Designing a minibinder against KaiB

A proline sits near the start of a helix in our target, KaiB from Rhodospirillaceae, offering a rigid, nonpolar ring for a partner to rest against. Around it lie small hydrophobic side chains, charged groups and stretches of loop. We follow a 93-residue helical minibinder directed at this surface. All the complexes are computer models, and every binding outcome is predicted from them rather than measured.

Target sequence: MGPTVHLTLYICGETLRSRNALRAIDRIRHAYGPHCAIKVVDVIDSPAEAEEQRILATPTLVRDLPPPRRRVVGDLIDVDQVCRILDLPLPPSCLENADITP

Starting binder sequence: MSFKERVLKKFVEYVKKNNGDIDVDEFIEILKKEFKEEMSEEEFEELRKFLNSALKQAKKIVKKLYGESSINEYKKEMAFNVWLYLKKYLEKR

This is the structural model for those sequences.
């Protein structure tokens, strides 16, 4: 049984905005544990992939799975808001108490 | 691999090797050595002018958004924007 949530963070270089976004996804990884896989793509390393996915600004965090794809743009400081925008399920520690659906 | 894809690949390789720095004249000379059968001297000069303009625009945007002192920190963002402009340029040909 693999992770049920697949995210991709698109960053561009080692900027303050990139570092803030990386810290944000670290918090998401911590909250979801093995249920969430997060890939980090620096767009200058893979510009064709970034263009194909219509990444017009960085940082951008994309939910690849479950469908449909959703995204949020910015430095991702408000992690609770990020999770709501991406319609992520409650993390495992919260699932025992309630379900939240969009 | 198409000519356009080969040029774009070369740009990415160049930017990565130079840690985000772009010397347009140097890049054009690299392209001339590898692609002289596919572009005329006049086309290389047009590309040189285009890339200089694209880099100036990318730099202006970063300077406006983040300040002059941030140009070095955001050079890879400038390079990505130049890549996008270059791709559109090559598609028009």
């Amino acid at each position: 049984m693999g992770p049920t949530v697949h995210l991709t963070l698109y960053i561009c270089g080692e900027t303050l905005r990139s570092r803030n976004a990386l810290r944000a996804i670290d918090r998401i990884r911590h909250a979801y544990g093995p249920h969430c896989a997060i890939k980090v793509v620096d767009v200058i390393d893979s510009p064709a992939e970034a263009e194909e996915q219509r990444i017009l600004a960085t940082p951008t965090l994309v939910r690849d799975l479950p469908p449909p794809r959703r995204r949020v743009v910015g430095d991702l400081i408000d992690v609770d808001q990020v999770c709501r925008i991406l319609d992520l399920p409650l993390p495992p520690s919260c699932l025992e108490n309630a379900d939240i659906t969009p | 691999m198409s000519f356009k894809e080969r040029v774009l690949k070369k740009f990415v390789e160049y930017v990565k090797k130079n840690n985000g720095d772009i010397d347009v004249d140097e890049f054009i000379e690299i392209l001339k050595k590898e692609f002289k059968e596919e572009m005329s001297e006049e086309e290389f000069e047009e590309l040189r002018k285009f890339l200089n303009s694209a880099l100036k625009q990318a730099k202006k945007i970063v300077k406006k958004l983040y300040g002059e002192s941030s140009i070095n920190e955001y050079k890879k963002e400038m390079a990505f924007n130049v890549w996008l402009y270059l791709k559109k340029y090559l598609e028009k040909r």

The proline is the target's P47. At the start, the binder's fourth helix supplies most of the interface: F80 and W83 lie against P47, while L84 and K87 meet the target's E51. The binder's first helix reaches the target loop holding I44 and D45, and Y66, on its third helix, touches the target's R17. Each trial makes one or more swaps in the binder and is compared with the parent sequence, meaning the best design so far.

The first trial, F80Y on the fourth helix, is expected to enhance affinity. Phenylalanine packs against the target's V43, P47 and A50, and tyrosine keeps that packing while adding a hydrogen bond to the backbone of target I55. Elsewhere, binder K16 forms a salt bridge with target D45, and binder K76 and A79 lose some packing. The likely lesson is that a hydroxyl pays when it finds a polar partner without disturbing the ring's fit. Y80 enters the parent sequence.

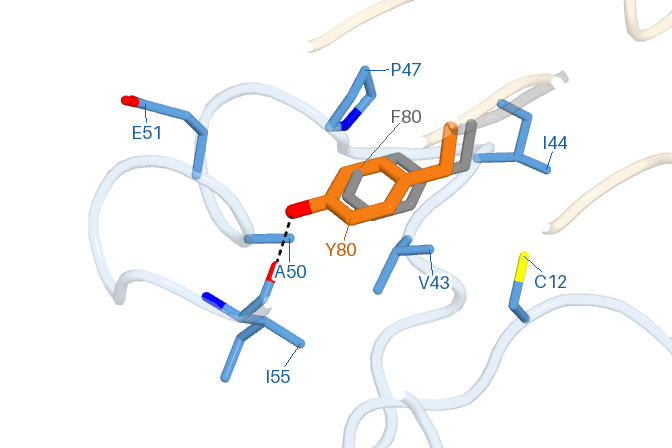
F80Y beside target V43, P47, A50 and I55, with the old side chain in gray, the new one in orange and target residues in blue. Here and below, any dashes link polar atoms that lie close in one sampled model; the discussion ignores those that don't recur across predictions.

K16Y, on the first helix, is predicted to be very harmful. The lysine pairs with the target's D45, whereas the tyrosine variant cannot be placed on the target with confidence. A neutral, bulky ring is presumably a poor substitute for a flexible positive charge beside an aspartate. K16 stays.

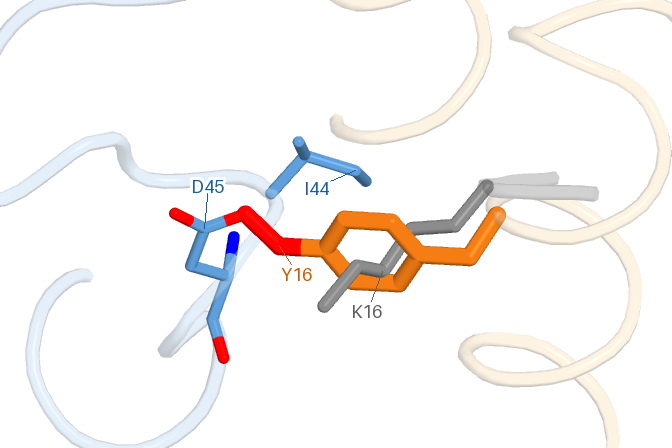
K16Y with target I44 and D45.

With W83R, on the fourth helix, affinity is expected to fall sharply. Tryptophan spreads across the target's P47, A48 and E51, and with arginine the model finds no reliable binding arrangement. Arginine might seem a natural partner for E51, but it probably cannot replace a broad ring covering proline and alanine. We keep W83.

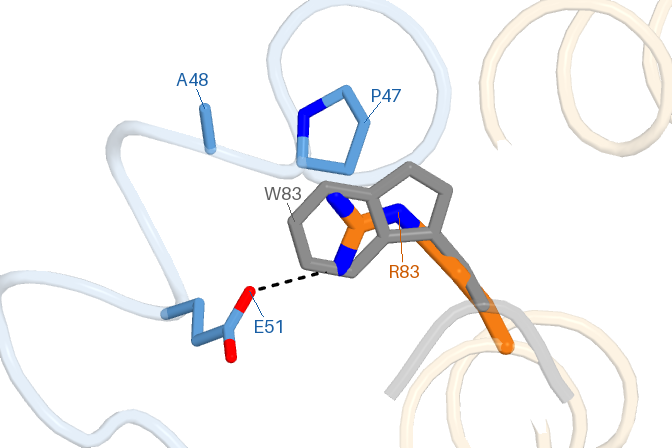
W83R with target P47, A48 and E51.

Y80K is predicted to do serious harm. It removes the ring that rests on target V43, P47 and A50, along with the hydroxyl that reaches the I55 backbone, and the position of the binder becomes uncertain. A charged amine is likely to be costly in such nonpolar surroundings, so the tyrosine remains.

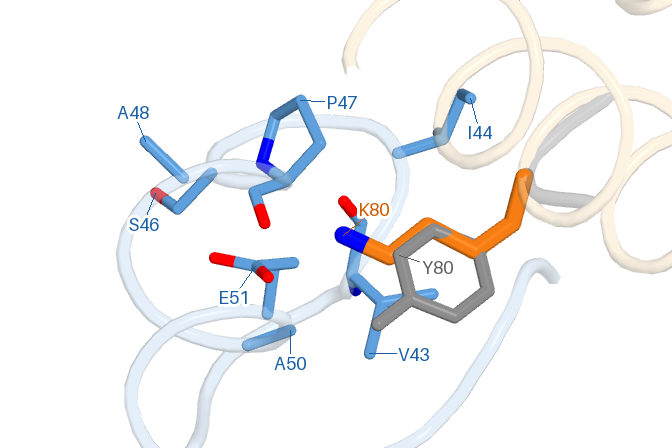
Y80K laid onto the parent's pose, with target V43, P47, A50 and E51.

The next trial combines Y66T on the third helix with L84H on the fourth, and the pair is expected to reduce affinity greatly. In the parent sequence, Y66 packs against target R17 and L84 against target E51. The variant yields no trustworthy complex. Threonine has less reach than tyrosine and histidine is more polar than leucine, but we cannot tell which matters. Both swaps are dropped.

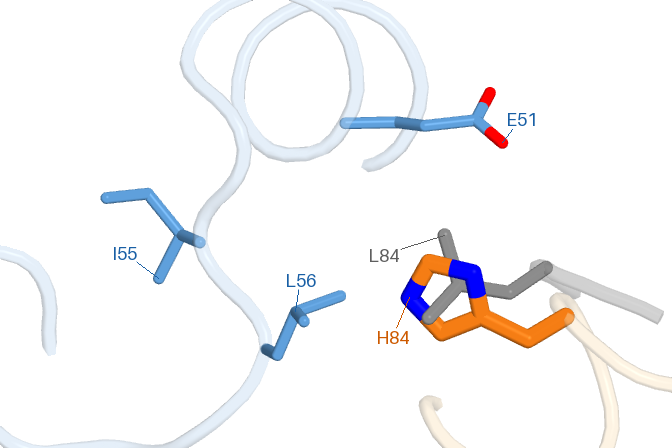
L84H, from the Y66T and L84H pair, with target E51, I55 and L56.

The charge reversal E73K, on the fourth helix, is predicted to be harmful. Glutamate touches the target's T15 and hydrogen bonds to the backbone of L16, while lysine leaves the docking in doubt. Lysine cannot accept a hydrogen bond, and its charge may be unwelcome near the target's R17 and R19. E73 is retained.

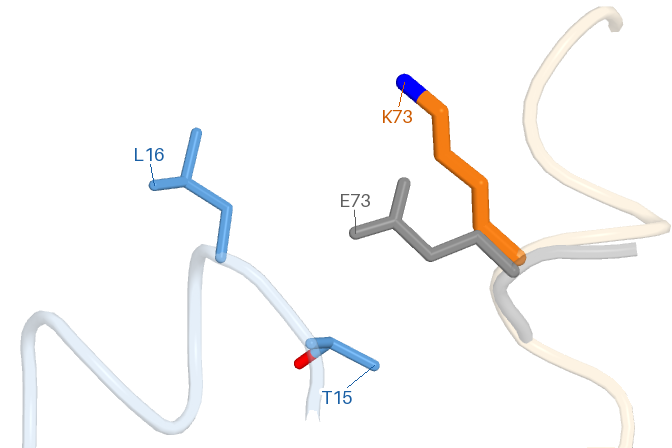
E73K with target T15 and L16.

Making K76A and Y80K together, both on the fourth helix, is expected to reduce affinity severely. K76 only grazes target C12, G13 and I44, whereas Y80 is well seated against V43, P47 and A50. No dependable pose emerges. Since Y80K alone already brings a large predicted loss, we learn little about alanine at position 76. Neither swap is kept.

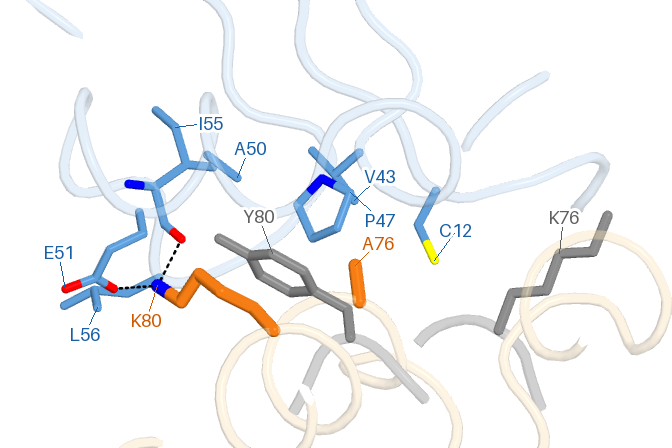
K76A and Y80K with target C12, V43, P47, A50 and I55.

K76L is predicted to be helpful. Where lysine merely brushes the target loops, leucine packs against I44, plausibly because one branched hydrocarbon suits another. The interface also shifts: binder K16 now touches I44, and binder L65 and Y66 reach target A57. Meanwhile, binder V15 leaves I44, and E73 gives up its contacts with target T15 and L16, so those appear dispensable in this setting. L76 joins the parent sequence.

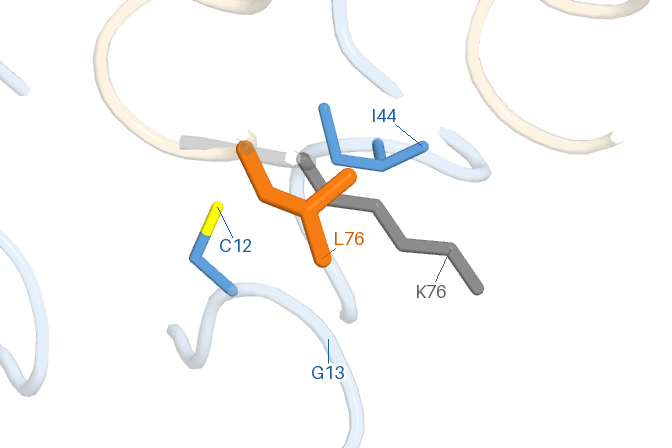
K76L with target C12, G13 and I44.

For Y80E, the expectation is a steep reduction in affinity. Tyrosine by now packs on target I55 as well as V43, P47 and A50, and still bonds to the I55 backbone. Glutamate gives no convincing complex. With both charges faring badly here, we infer that the position needs an uncharged ring, and Y80 stays.

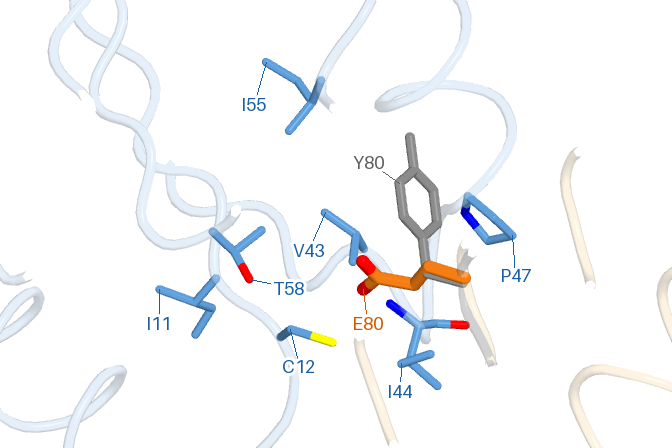
Y80E laid onto the parent's pose, with target V43, I44, P47 and I55.

E77W, on the fourth helix, is predicted to be strongly harmful. The glutamate lies against target C12 and forms a salt bridge with R17, and with tryptophan the model cannot settle on a placement. The large ring forfeits the charge pairing and may also crowd the neighboring loops. The parent sequence keeps E77.

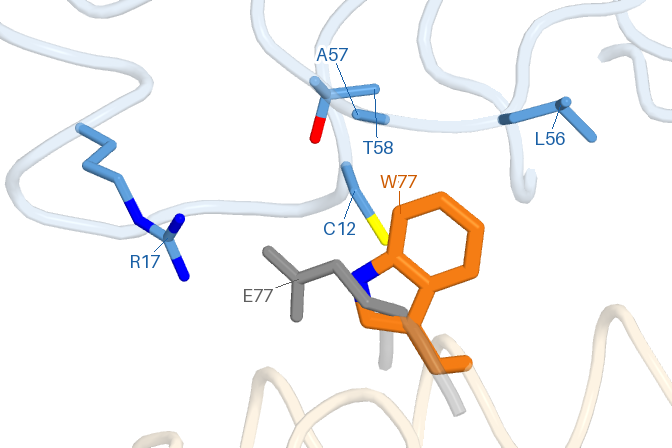
E77W with target C12, R17 and T58.

A large drop in affinity is expected from K16N. Lysine packs on target I44 and pairs with D45, but the shorter, neutral asparagine hardly reaches either. Binder V15 regains contact with I44 while L76 loses it. Taken with K16Y, this suggests that polarity alone is insufficient and that length and positive charge matter. The swap is discarded.

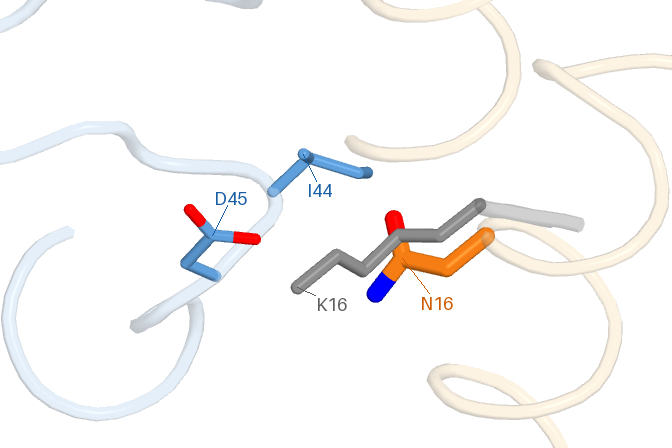
K16N with target I44 and D45.

L84I is predicted to be harmless, leaving affinity about where it was. Isoleucine packs against target E51 just as leucine does, although binder V12 loses touch with target P47. Either branched shape seems able to cover the hydrocarbon part of the glutamate. With no clear gain, L84 remains.

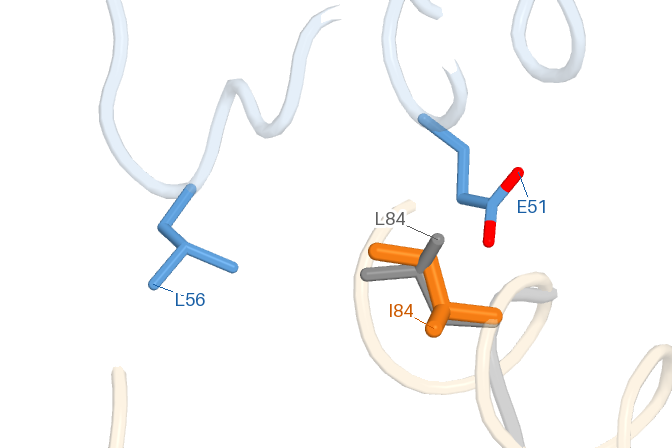
L84I with target E51 and L56.

Y74N and L86F, made together on the fourth helix, are expected to enhance affinity. Y74, which at this stage packs against target R17, gives way to an asparagine that hydrogen bonds to it. Position 86 has no lasting target contact with either side chain. Binder E77 also gains a hydrogen bond to target T58, while Y66 leaves A57. The new polar contacts offer a plausible explanation, but F86 could act through the binder's own fold, and neither swap is tested alone. Both are carried forward.

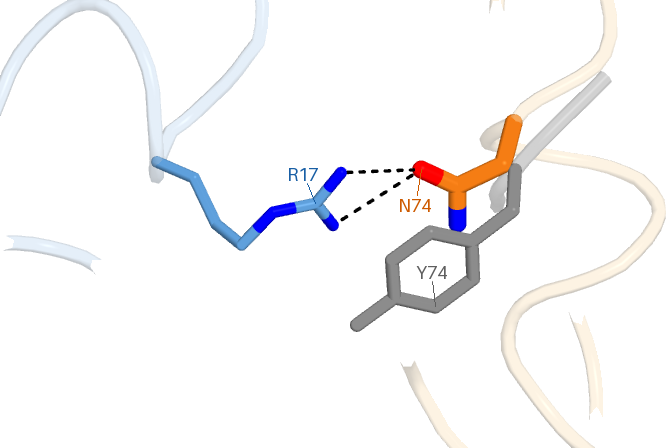
Y74N, from the Y74N and L86F pair, with target R17.

K87D, on the fourth helix, is predicted to be harmless, with little change either way. Lysine packs against target E51 and forms a salt bridge with it, whereas aspartate puts a negative charge close to that glutamate. The contacts would suggest a penalty and do not explain its absence. K87 stays, though its salt bridge appears to contribute little.

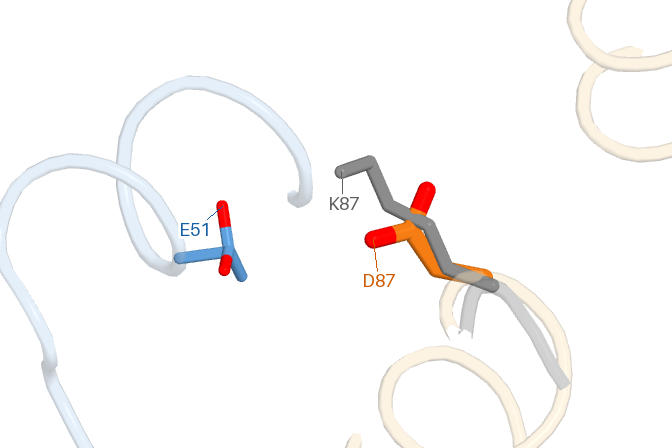
K87D with target E51.

Affinity is expected to improve with N81Y, also on the fourth helix. Asparagine makes no consistent contact with the target, but tyrosine hydrogen bonds to the backbone of L56. The longer side chain probably spans a gap that asparagine cannot, reaching the same loop that Y80 engages. Y81 becomes part of the parent sequence.

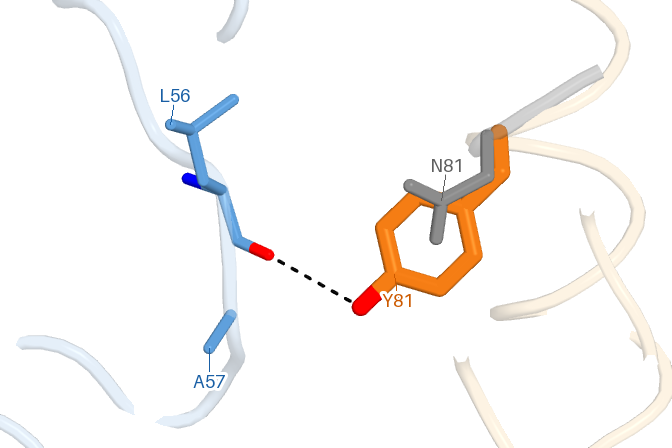
N81Y with target L56 and A57.

F27L, on the second helix, is predicted to be harmless and essentially neutral. Neither residue stays in contact with the target, and the binder presumably tolerates a smaller hydrophobic side chain here. F27 is left in place.

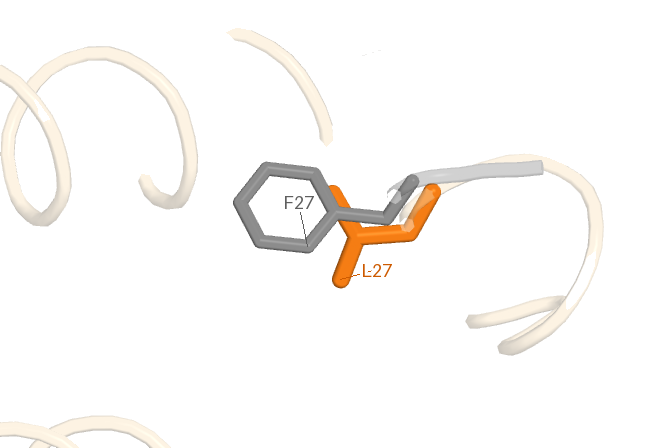
F27L, with no target residue close enough to draw.

K16Y, now tried in the updated parent sequence, is again expected to reduce affinity greatly. Lysine's salt bridge to target D45 is removed, and the variant has no credible docked position. The swaps gathered since the earlier attempt do not seem to compensate, so K16 is kept.

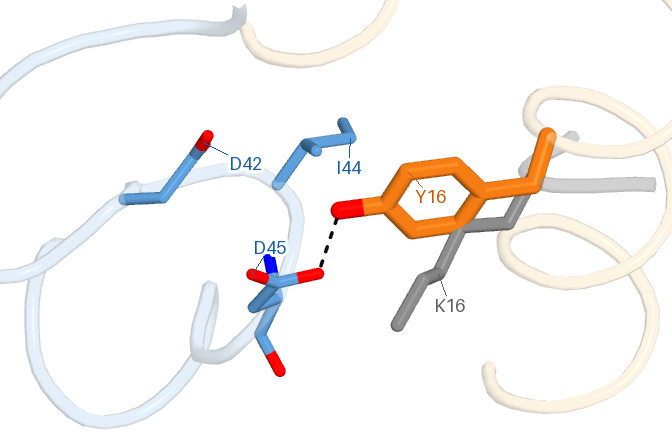
K16Y with target D42, I44 and D45.

The best design overall carries Y74N, K76L, F80Y, N81Y and L86F. It is predicted to bind far better than the starting design, and its interface is modeled with confidence.

Final binder sequence: MSFKERVLKKFVEYVKKNNGDIDVDEFIEILKKEFKEEMSEEEFEELRKFLNSALKQAKKIVKKLYGESSINENKLEMAYYVWLYFKKYLEKR

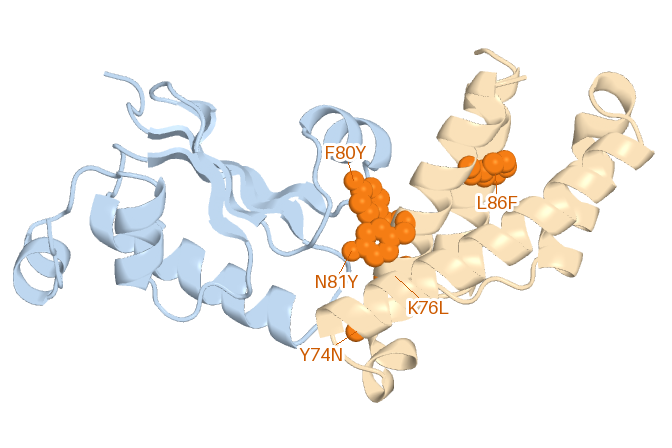
The final complex, with the target in pale blue, the binder in pale orange and side chains that differ from the start as orange spheres.

What does this target want from a binder? The predictions favor aromatic cover around its P47: tyrosine at binder position 80, against V43, P47 and A50, and tryptophan at 83, across P47, A48 and E51. They also favor leucine at 76, which shares the target's I44 with binder V15, and a second tyrosine at 81, so that Y80 and Y81 bond to the backbone of target I55 and L56.

Around that core, the predictions favor a long positive side chain at binder position 16, facing target D45, and glutamate at 77, engaging target R17 and T58. Binder Y66 and N74 also hydrogen bond to R17 in the final model, though their individual worth is untested. There is more freedom beside target E51, where position 84 accepts leucine or isoleucine and 87 tolerates either charge. The changes to avoid, by these predictions, are a charge in place of the rings at 80 or 83, a neutral replacement for K16, a bulky ring at 77 and a positive charge at 73.